A minibinder against a putative ovule protein from Solanum chacoense

A phenylalanine, touched by two helices and a loop of the starting binder, is the landmark of this site on a putative ovule protein from Solanum chacoense. All structures and binding effects here are model predictions, and experiments might show otherwise.

Target sequence: MIKSCETRDDAVFVMGFVREMRCRFKVDVWGYNKLLMCLSRFVMIDDMKCVYDEMLSDMIKPDIYTFNTMINAYCKFDNVVEAEFYLSKILQAGLNPDTHTFTLFGAL

Starting binder, 72 residues: MSDSSKSIKELLKLLVKLMDSGGGDREKLRKEVMKQAKKLSPVQQEILRIKLEIIDEMKKKEKKKKKKKKKR

A model of the two together, with the target as the first chain:
């Protein structure tokens, strides 16, 4: 009983809007980051992964804010493995983890 | 079921009108969009708010371009 019809409808709604936004106006990293923040508030982790993938498909480079948002969400979800995966993505992107990044892991 | 799908379609029509509007009707359209959004889930409402912010930023960029031309 963990997955409800509302949750699935919400997932379809999110991805539909992402694709429509790509077709009708250019969404930049700011727009994607706002979407990810929203999904994090509602603990929609699977949809966050989908939006992240759409961001890459749209050729929008994630920034440090993007990765910290993903890390924060997985830390709230108690998924340290995935949080560490996105920490490694910071390094692969040629970025440096900042004080905020370490604060997120310290809160664990 | 068809009510939920119909509501989403009406919202999408309003959003297209908002994207196409020249300016004067934008506030009325935005208010109508938010009114229809009350029928949506909390997640859907927040996503809609983000979409409206993106549309507004696009329209601001278009007006900024006009101001650089120094129209009187």
């Amino acid at each position: 009983m963990i997955k409800s019809c509302e949750t699935r409808d919400d997932a379809v709604f999110v991805m539909g809007f992402v694709r429509e936004m790509r077709c009708r106006f250019k969404v930049d990293v700011w727009g994607y980051n706002k979407l990810l923040m929203c999904l994090s508030r509602f603990v929609m982790i699977d949809d966050m992964k989908c939006v992240y993938d759409e961001m890459l498909s749209d050729m929008i480079k994630p920034d440090i804010y993007t990765f910290n948002t993903m890390i924060n969400a997985y830390c709230k979800f108690d998924n340290v493995v995935e949080a560490e995966f996105y920490l490694s993505k910071i390094l692969q992107a040629g970025l440096n983890p900042d004080t905020h990044t370490f604060t997120l892991f310290g809160a664990l | 079921m068809s009510d939920s799908s119909k509501s989403i379609k009406e919202l999408l029509k309003l959003l297209v009108k908002l994207m196409d509007s020249g300016g004067g009707d934008r506030e009325k359209l935005r208010k109508e969009v938010m009114k229809q959004a009350k029928k949506l889930s909390p997640v859907q409402q927040e996503i809609l708010r983000i979409k409206l912010e993106i549309i507004d930023e696009m329209k601001k960029k278009e007006k900024k371009k006009k101001k650089k031309k120094k129209k009187r």

That phenylalanine is target Phe13. At the start, binder helix 3 runs from target Asp10 and Phe42, past Phe17 and Cys38, to Phe25 and Trp30, with helix 1 alongside. Every replacement is made in the binder, and each variant is compared with the template, the best design up to that point.

1. Val16→Leu with Ile55→His gives a poorer predicted binder. In the template, Val16 of helix 1 grazes target Arg24, and Ile55 of helix 3 rests on target Phe25. The variant has no reliable pose, so its contacts are unknown, though a polar histidine may suit that aromatic surface less well.

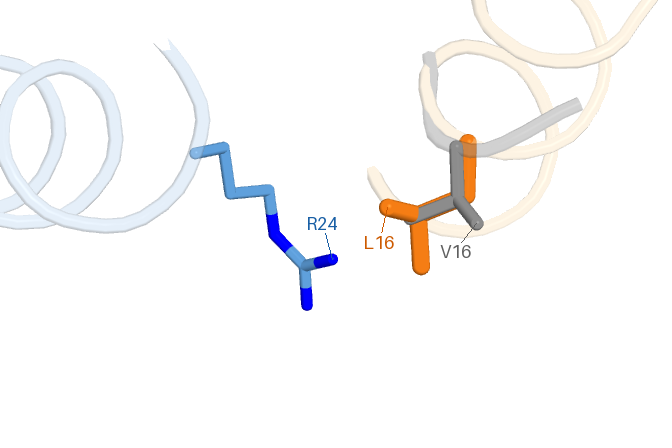
Val16→Leu near target Arg24, overlaid on the template's pose, with the old side chain gray, the new one orange and target residues blue. Dashes in these pictures mark polar contacts in a single prediction; only those that persist from model to model count as bonds in the text.

2. With Leu40→Phe, Ile50→Met and Ile55→Met, predicted affinity is lower. The original residues cover target Phe13, Lys34 with Cys38, and Phe25, respectively. All three stay hydrophobic, yet the variant cannot be placed with confidence, which suggests that shape also matters.

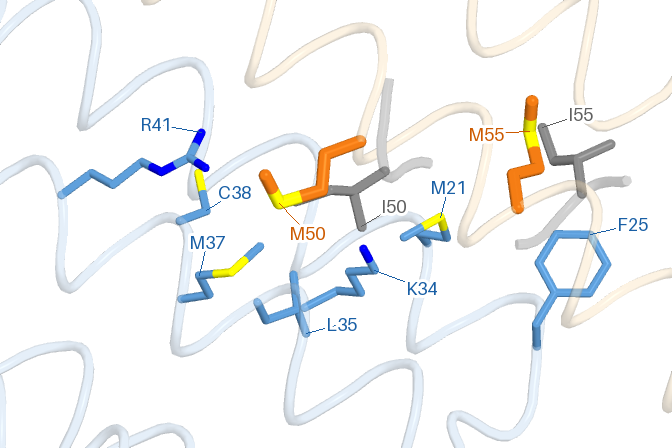
Ile50→Met and Ile55→Met near target Phe25, Lys34 and Cys38.

3. Predicted binding is weaker for Ser41→Asn with Glu53→Lys. The binder's loop residue Ser41 hydrogen-bonds to target Asp10, and Glu53 forms a salt bridge with target Lys34. Reversing that charge could cause repulsion, but the new pose is too uncertain to tell.

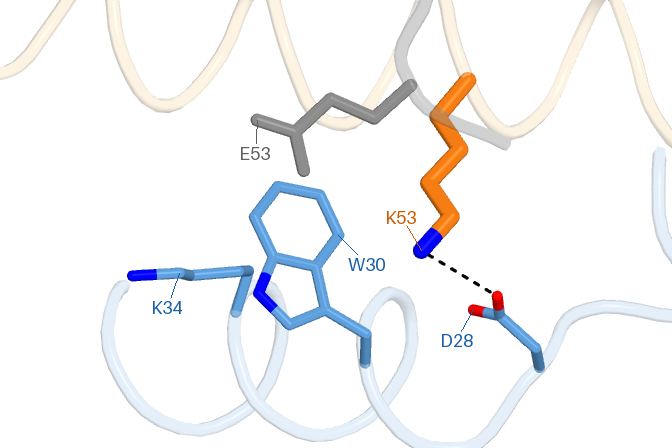
Glu53→Lys near target Asp28, Trp30 and Lys34.

4. Leu40→Ile and Leu48→Asp together lower predicted affinity. Leu40 lies against target Phe13, while Leu48 has no consistent partner on the target. No dependable pose emerges. Aspartate is a poor helix former and might unsettle helix 3, although altered branching at position 40 could also contribute.

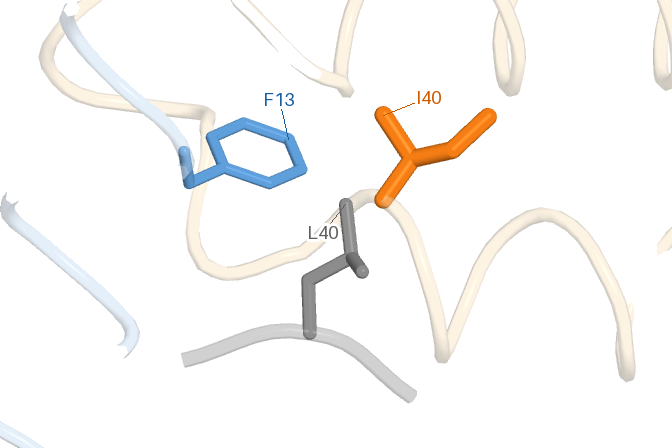
Leu40→Ile beside target Phe13, overlaid on the template's pose.

5. Ile55→Gly alone makes a poorer predicted binder. It removes the side chain that meets target Phe25, and the pose is again unresolved. Glycine may also loosen the helix, but since the histidine and methionine variants lose too, the common thread may be isoleucine's fit. The starting design remains the template.

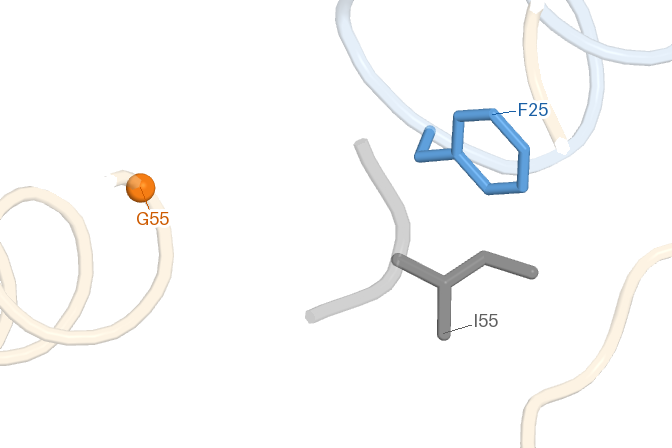
Ile55→Gly beside target Phe25, overlaid on the template's pose.

6. Lys51→Ala makes predicted binding far stronger and becomes the template. The lysine, midway along helix 3, lies across target Phe17, Glu20 and Phe25 and forms a salt bridge with Glu20. Alanine touches only Phe17. The binder shifts, bringing Ile8, Leu11 and Leu12 of helix 1 against target Asp9, Phe13 and Gly16, respectively, while some contacts of binder residues 41 to 44 lapse. The long, charged side chain probably obstructs a better seating, at a cost its salt bridge does not repay.

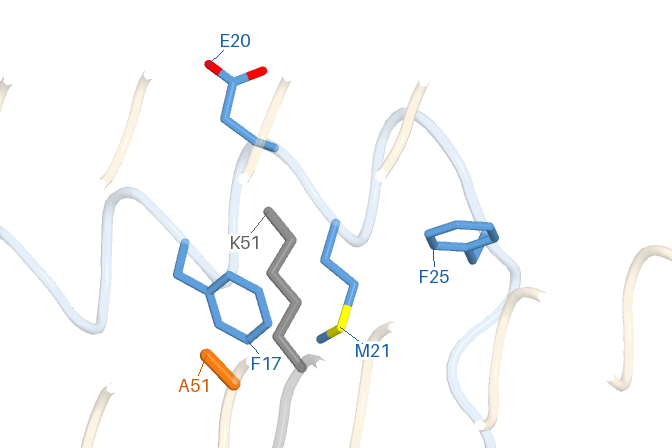
Lys51→Ala among target Phe17, Glu20, Met21 and Phe25.

7. Predicted affinity falls with Leu15→Phe, Ile47→Trp and Ile50→Glu. Binder Phe15 reaches target Phe17 as well as Phe13. Trp47 gives up target Asp10 but spreads onto Phe17, Cys38 and Phe42, and Glu50 forms salt bridges with target Lys34 and Arg41. These additions do not explain the loss, though crowding is possible: binder Val43 and Glu46 stop resting on target Asp10 and Arg41.

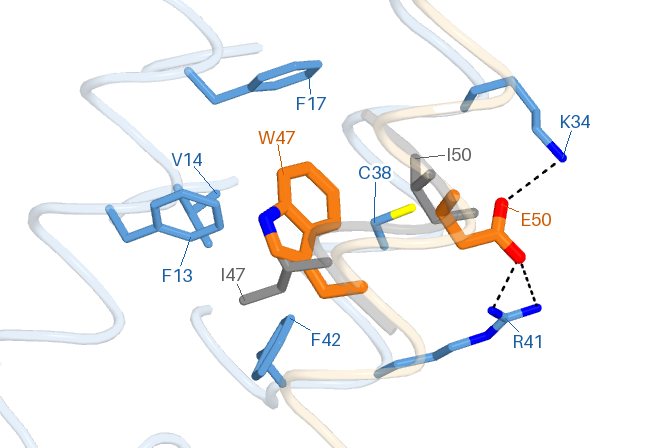
Ile47→Trp and Ile50→Glu among target Phe13, Phe17, Lys34, Cys38 and Arg41.

8. Ile8→Leu with Val43→Lys is a better predicted binder, and both are carried forward. Position 8 keeps its contacts with target Asp9 and Phe13. Near the start of helix 3, Lys43 turns valine's simple contact with target Asp10 into a salt bridge while still lying on Phe42. Lysine's nonpolar stem and charged tip plausibly suit this mixed surface, though its share of the gain is not isolated.

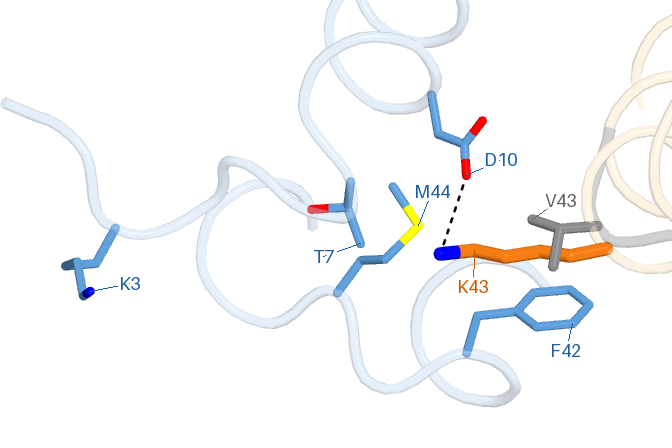
Val43→Lys near target Asp10, Phe42 and Met44.

9. Met58→Ile leaves predicted affinity about the same and is not kept. Further along helix 3, methionine touches target Phe25 and Trp30, whereas isoleucine touches Met21 and Phe25. One hydrophobic contact appears to stand in for another.

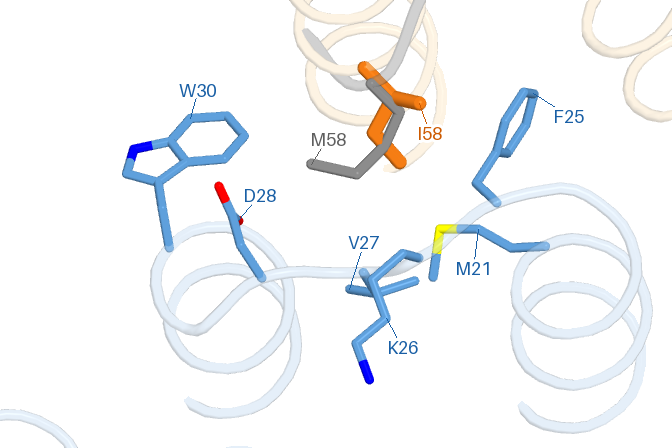
Met58→Ile near target Met21, Phe25 and Trp30.

10. Predicted binding is stronger with Ser5→Ala, Leu11→Ile and Glu57→His, which all enter the template. Position 5 still only brushes target Asp9, but Ile11 settles on Phe13, which leucine scarcely reaches. His57 preserves glutamate's contact with target Trp30 and adds packing and a hydrogen bond to Asp28. Replacing an acid near that aspartate seems favorable, although the firmer helix 1 contact could matter as much.

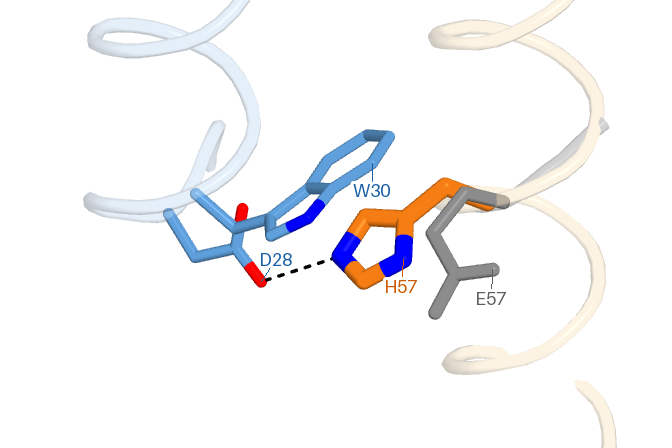
Glu57→His beside target Asp28 and Trp30.

11. Glu46→Gln with Ile47→Leu has little effect on predicted binding, so the template stands. Gln46 stays on target Phe42 but loses the salt bridge to Arg41. Leu47 also keeps Phe42, exchanging target Phe13 and Cys38 for Asp10 and Val14. The bridge seems dispensable, unless the repacking offsets its loss.

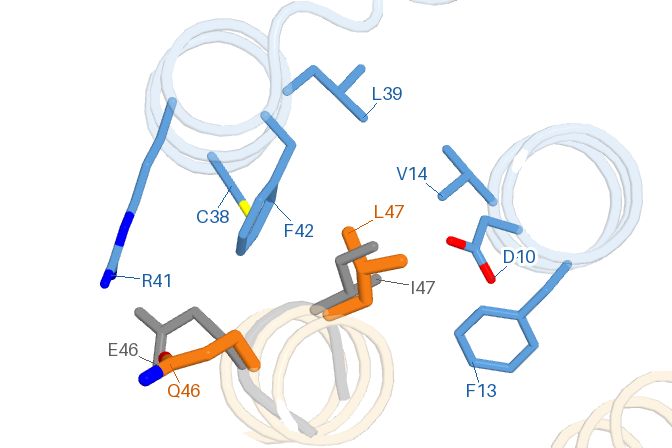
Glu46→Gln and Ile47→Leu near target Phe13, Val14, Arg41 and Phe42.

12. Combining Leu8→Ala, Ser41→Asn and Met58→Gly yields a far poorer predicted binder. Ala8 retains target Phe13 but loses Asp9, and Asn41 lacks the hydrogen bond that serine now makes to target Glu6. Gly58 barely reaches target Phe25, where methionine covers Met21, Phe25 and Val27. Weakening both ends of the interface at once may account for the size of the drop.

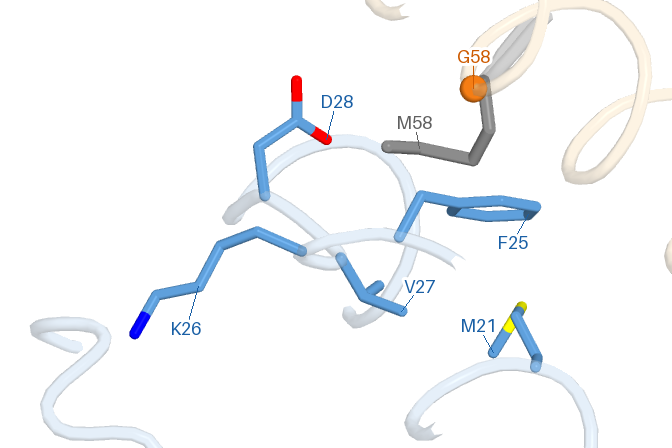
Met58→Gly near target Met21, Phe25 and Val27.

13. Predicted affinity is higher for Leu48→Thr with Ile50→Ala, and this variant becomes the template. Thr48 makes a glancing contact with target Phe13, where leucine has no steady one. Ala50 releases target Lys34 but stays on Cys38, while binder Ile47 gains target Met44 and Ile54 gains Gly31. A small residue at position 50 may let helix 3 sit more snugly, though the two replacements are not tested separately.

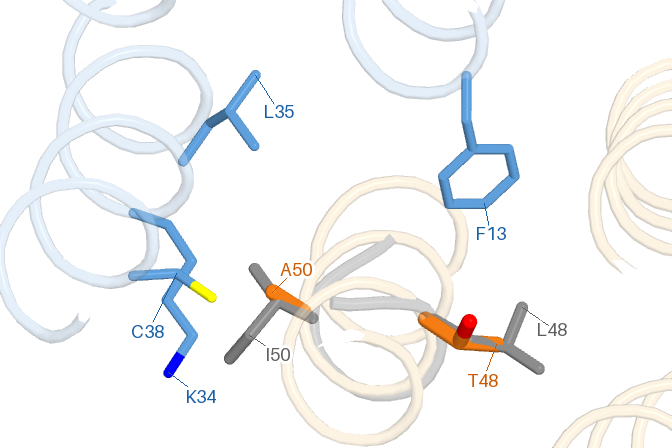
Leu48→Thr and Ile50→Ala near target Phe13, Lys34 and Cys38.

14. With Met58→Thr, predicted binding is essentially unchanged, and methionine stays. Threonine loses target Val27 but still meets Met21 and Phe25. As with isoleucine, a shorter side chain seems sufficient here.

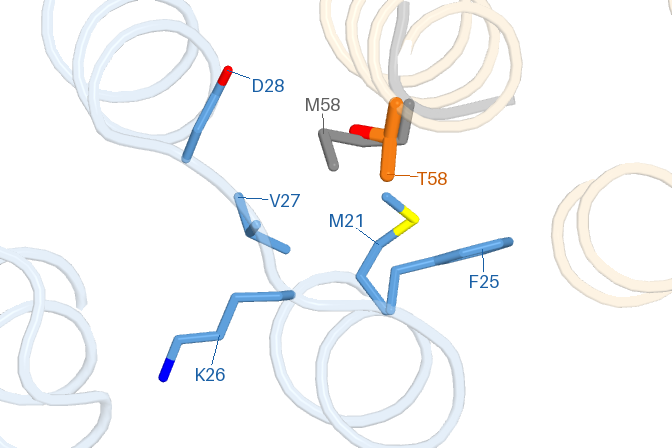
Met58→Thr near target Met21, Phe25 and Val27.

15. Gln44→Glu, Ile47→Val and Glu62→Asp weaken predicted binding. Gln44 hydrogen-bonds to target Asp10, whereas Glu44 brings a like charge close to it and is probably repelled. The shorter Val47 keeps target Phe13 and Cys38 but loses Val14 and Met44, another possible cost. Position 62 touches target Phe25 with either acid.

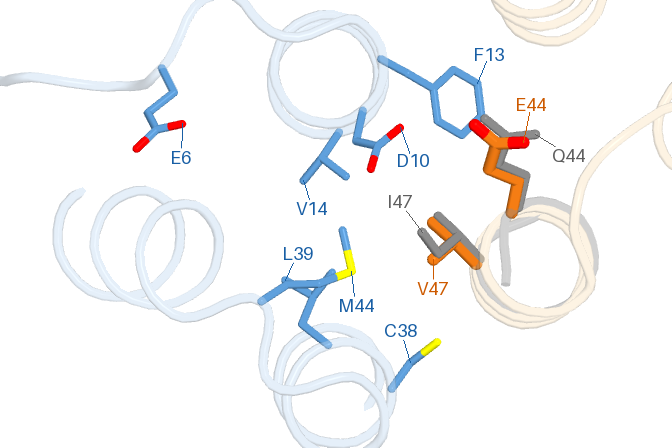
Gln44→Glu and Ile47→Val near target Asp10, Phe13, Val14 and Met44.

16. The variant with Met58→Arg and Lys59→Ile is a poorer predicted binder. Arg58 loses target Val27 but keeps Met21 and Phe25, hydrogen-bonds to the Lys26 backbone and forms a salt bridge with Asp28. Ile59 loses lysine's contact with target Phe25. That loss, or the cost of stripping water from arginine, may outweigh the new polar bonds.

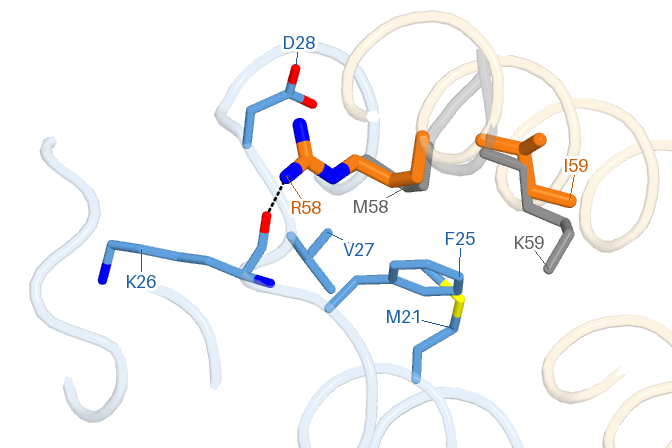
Met58→Arg and Lys59→Ile near target Phe25, Lys26 and Asp28.

17. Leu15→Phe, Asp20→Gln and Ile47→Ala give lower predicted affinity. Binder Phe15 again adds target Phe17, but Gln20 forfeits the salt bridge from helix 1 to target Arg24. Ala47 touches only target Phe42 in place of Phe13, Val14, Cys38 and Met44, and binder Lys43 loses its bridge to Asp10. An underfilled hydrophobic patch and lost charge pairs are both plausible causes.

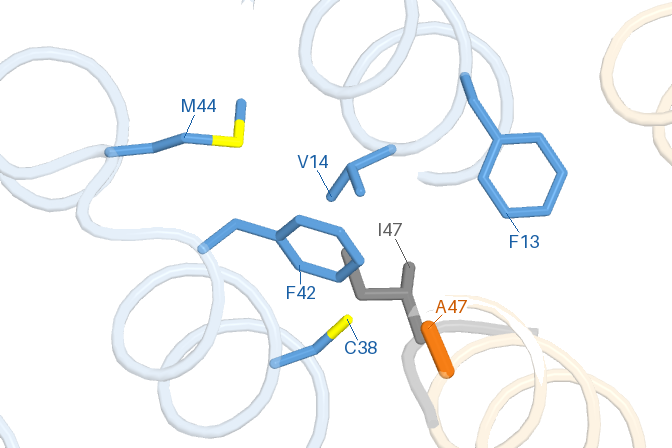
Ile47→Ala among target Phe13, Val14, Cys38, Phe42 and Met44.

18. Predicted binding weakens with Ala50→Glu, Glu53→Asp and Glu62→Phe. Glu50 stays on target Cys38 and pairs with Lys34, but the shorter Asp53 loses its own bridge to that lysine. Phe62 leaves target Phe25, and binder Ile54 loses Gly31. The salt bridge merely moves, while the extra bulk at position 50 may undo the close fit.

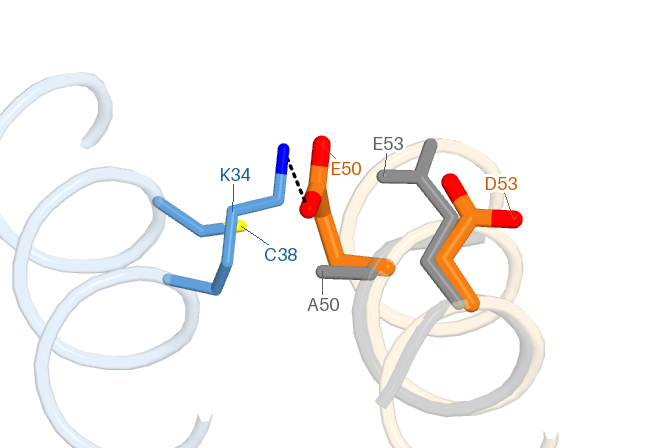
Ala50→Glu and Glu53→Asp near target Lys34 and Cys38.

19. Glu46→Met gives comparable predicted affinity and is not adopted. Methionine lies against target Arg41 and Phe42 without glutamate's salt bridge. Together with the glutamine variant, this suggests that position 46 needs no charge.

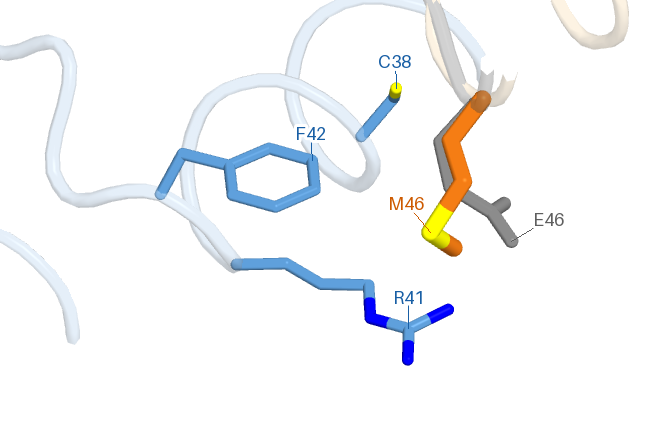
Glu46→Met near target Cys38, Arg41 and Phe42.

The best design overall is variant 13, a far better predicted binder than the start, with a confidently modelled interface. It carries Ser5→Ala, Ile8→Leu, Leu11→Ile, Val43→Lys, Leu48→Thr, Ile50→Ala, Lys51→Ala and Glu57→His.

Final sequence: MSDSAKSLKEILKLLVKLMDSGGGDREKLRKEVMKQAKKLSPKQQEITRAALEIIDHMKKKEKKKKKKKKKR

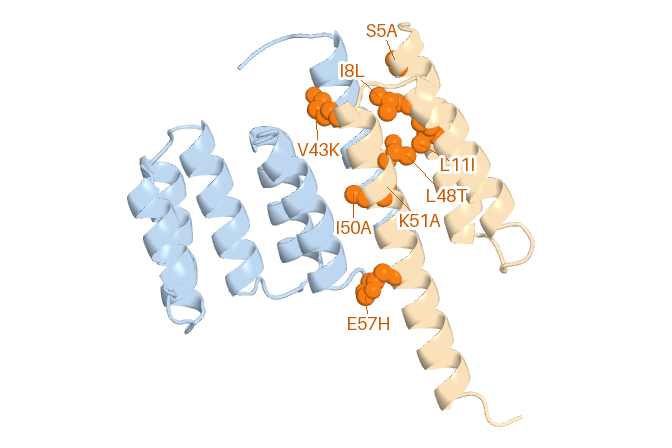
The final complex, with the target pale blue, the binder pale orange and side chains that differ from the start shown as orange spheres.

The predictions favor a close hydrophobic fit over target Phe13 and Phe17, supplied by aliphatic residues at binder positions 8, 11, 12, 15, 47, 54 and 55, with Met19 extending toward target Phe25. Position 47 suits isoleucine or leucine. The clearest single preference is alanine over lysine at position 51, facing target Phe17. Alanine at position 50, facing target Cys38, is also favored, though only in combination. Position 58 accepts methionine, isoleucine or threonine against target Met21 and Phe25, and position 46 is similarly tolerant.

Around this core, the favored design offers Lys43 and Gln44 to target Asp10, His57 to Asp28 and Trp30, and the acids Asp20 and Glu53 to Arg24 and Lys34. The predictions discourage glycine at binder position 55 and, on evidence from combined replacements, glycine at 58, large aromatics at 15 and 47, small residues at 47, long side chains at 50, and like charges facing target Asp10 or Lys34. Extra salt bridges alone do not ensure stronger predicted binding.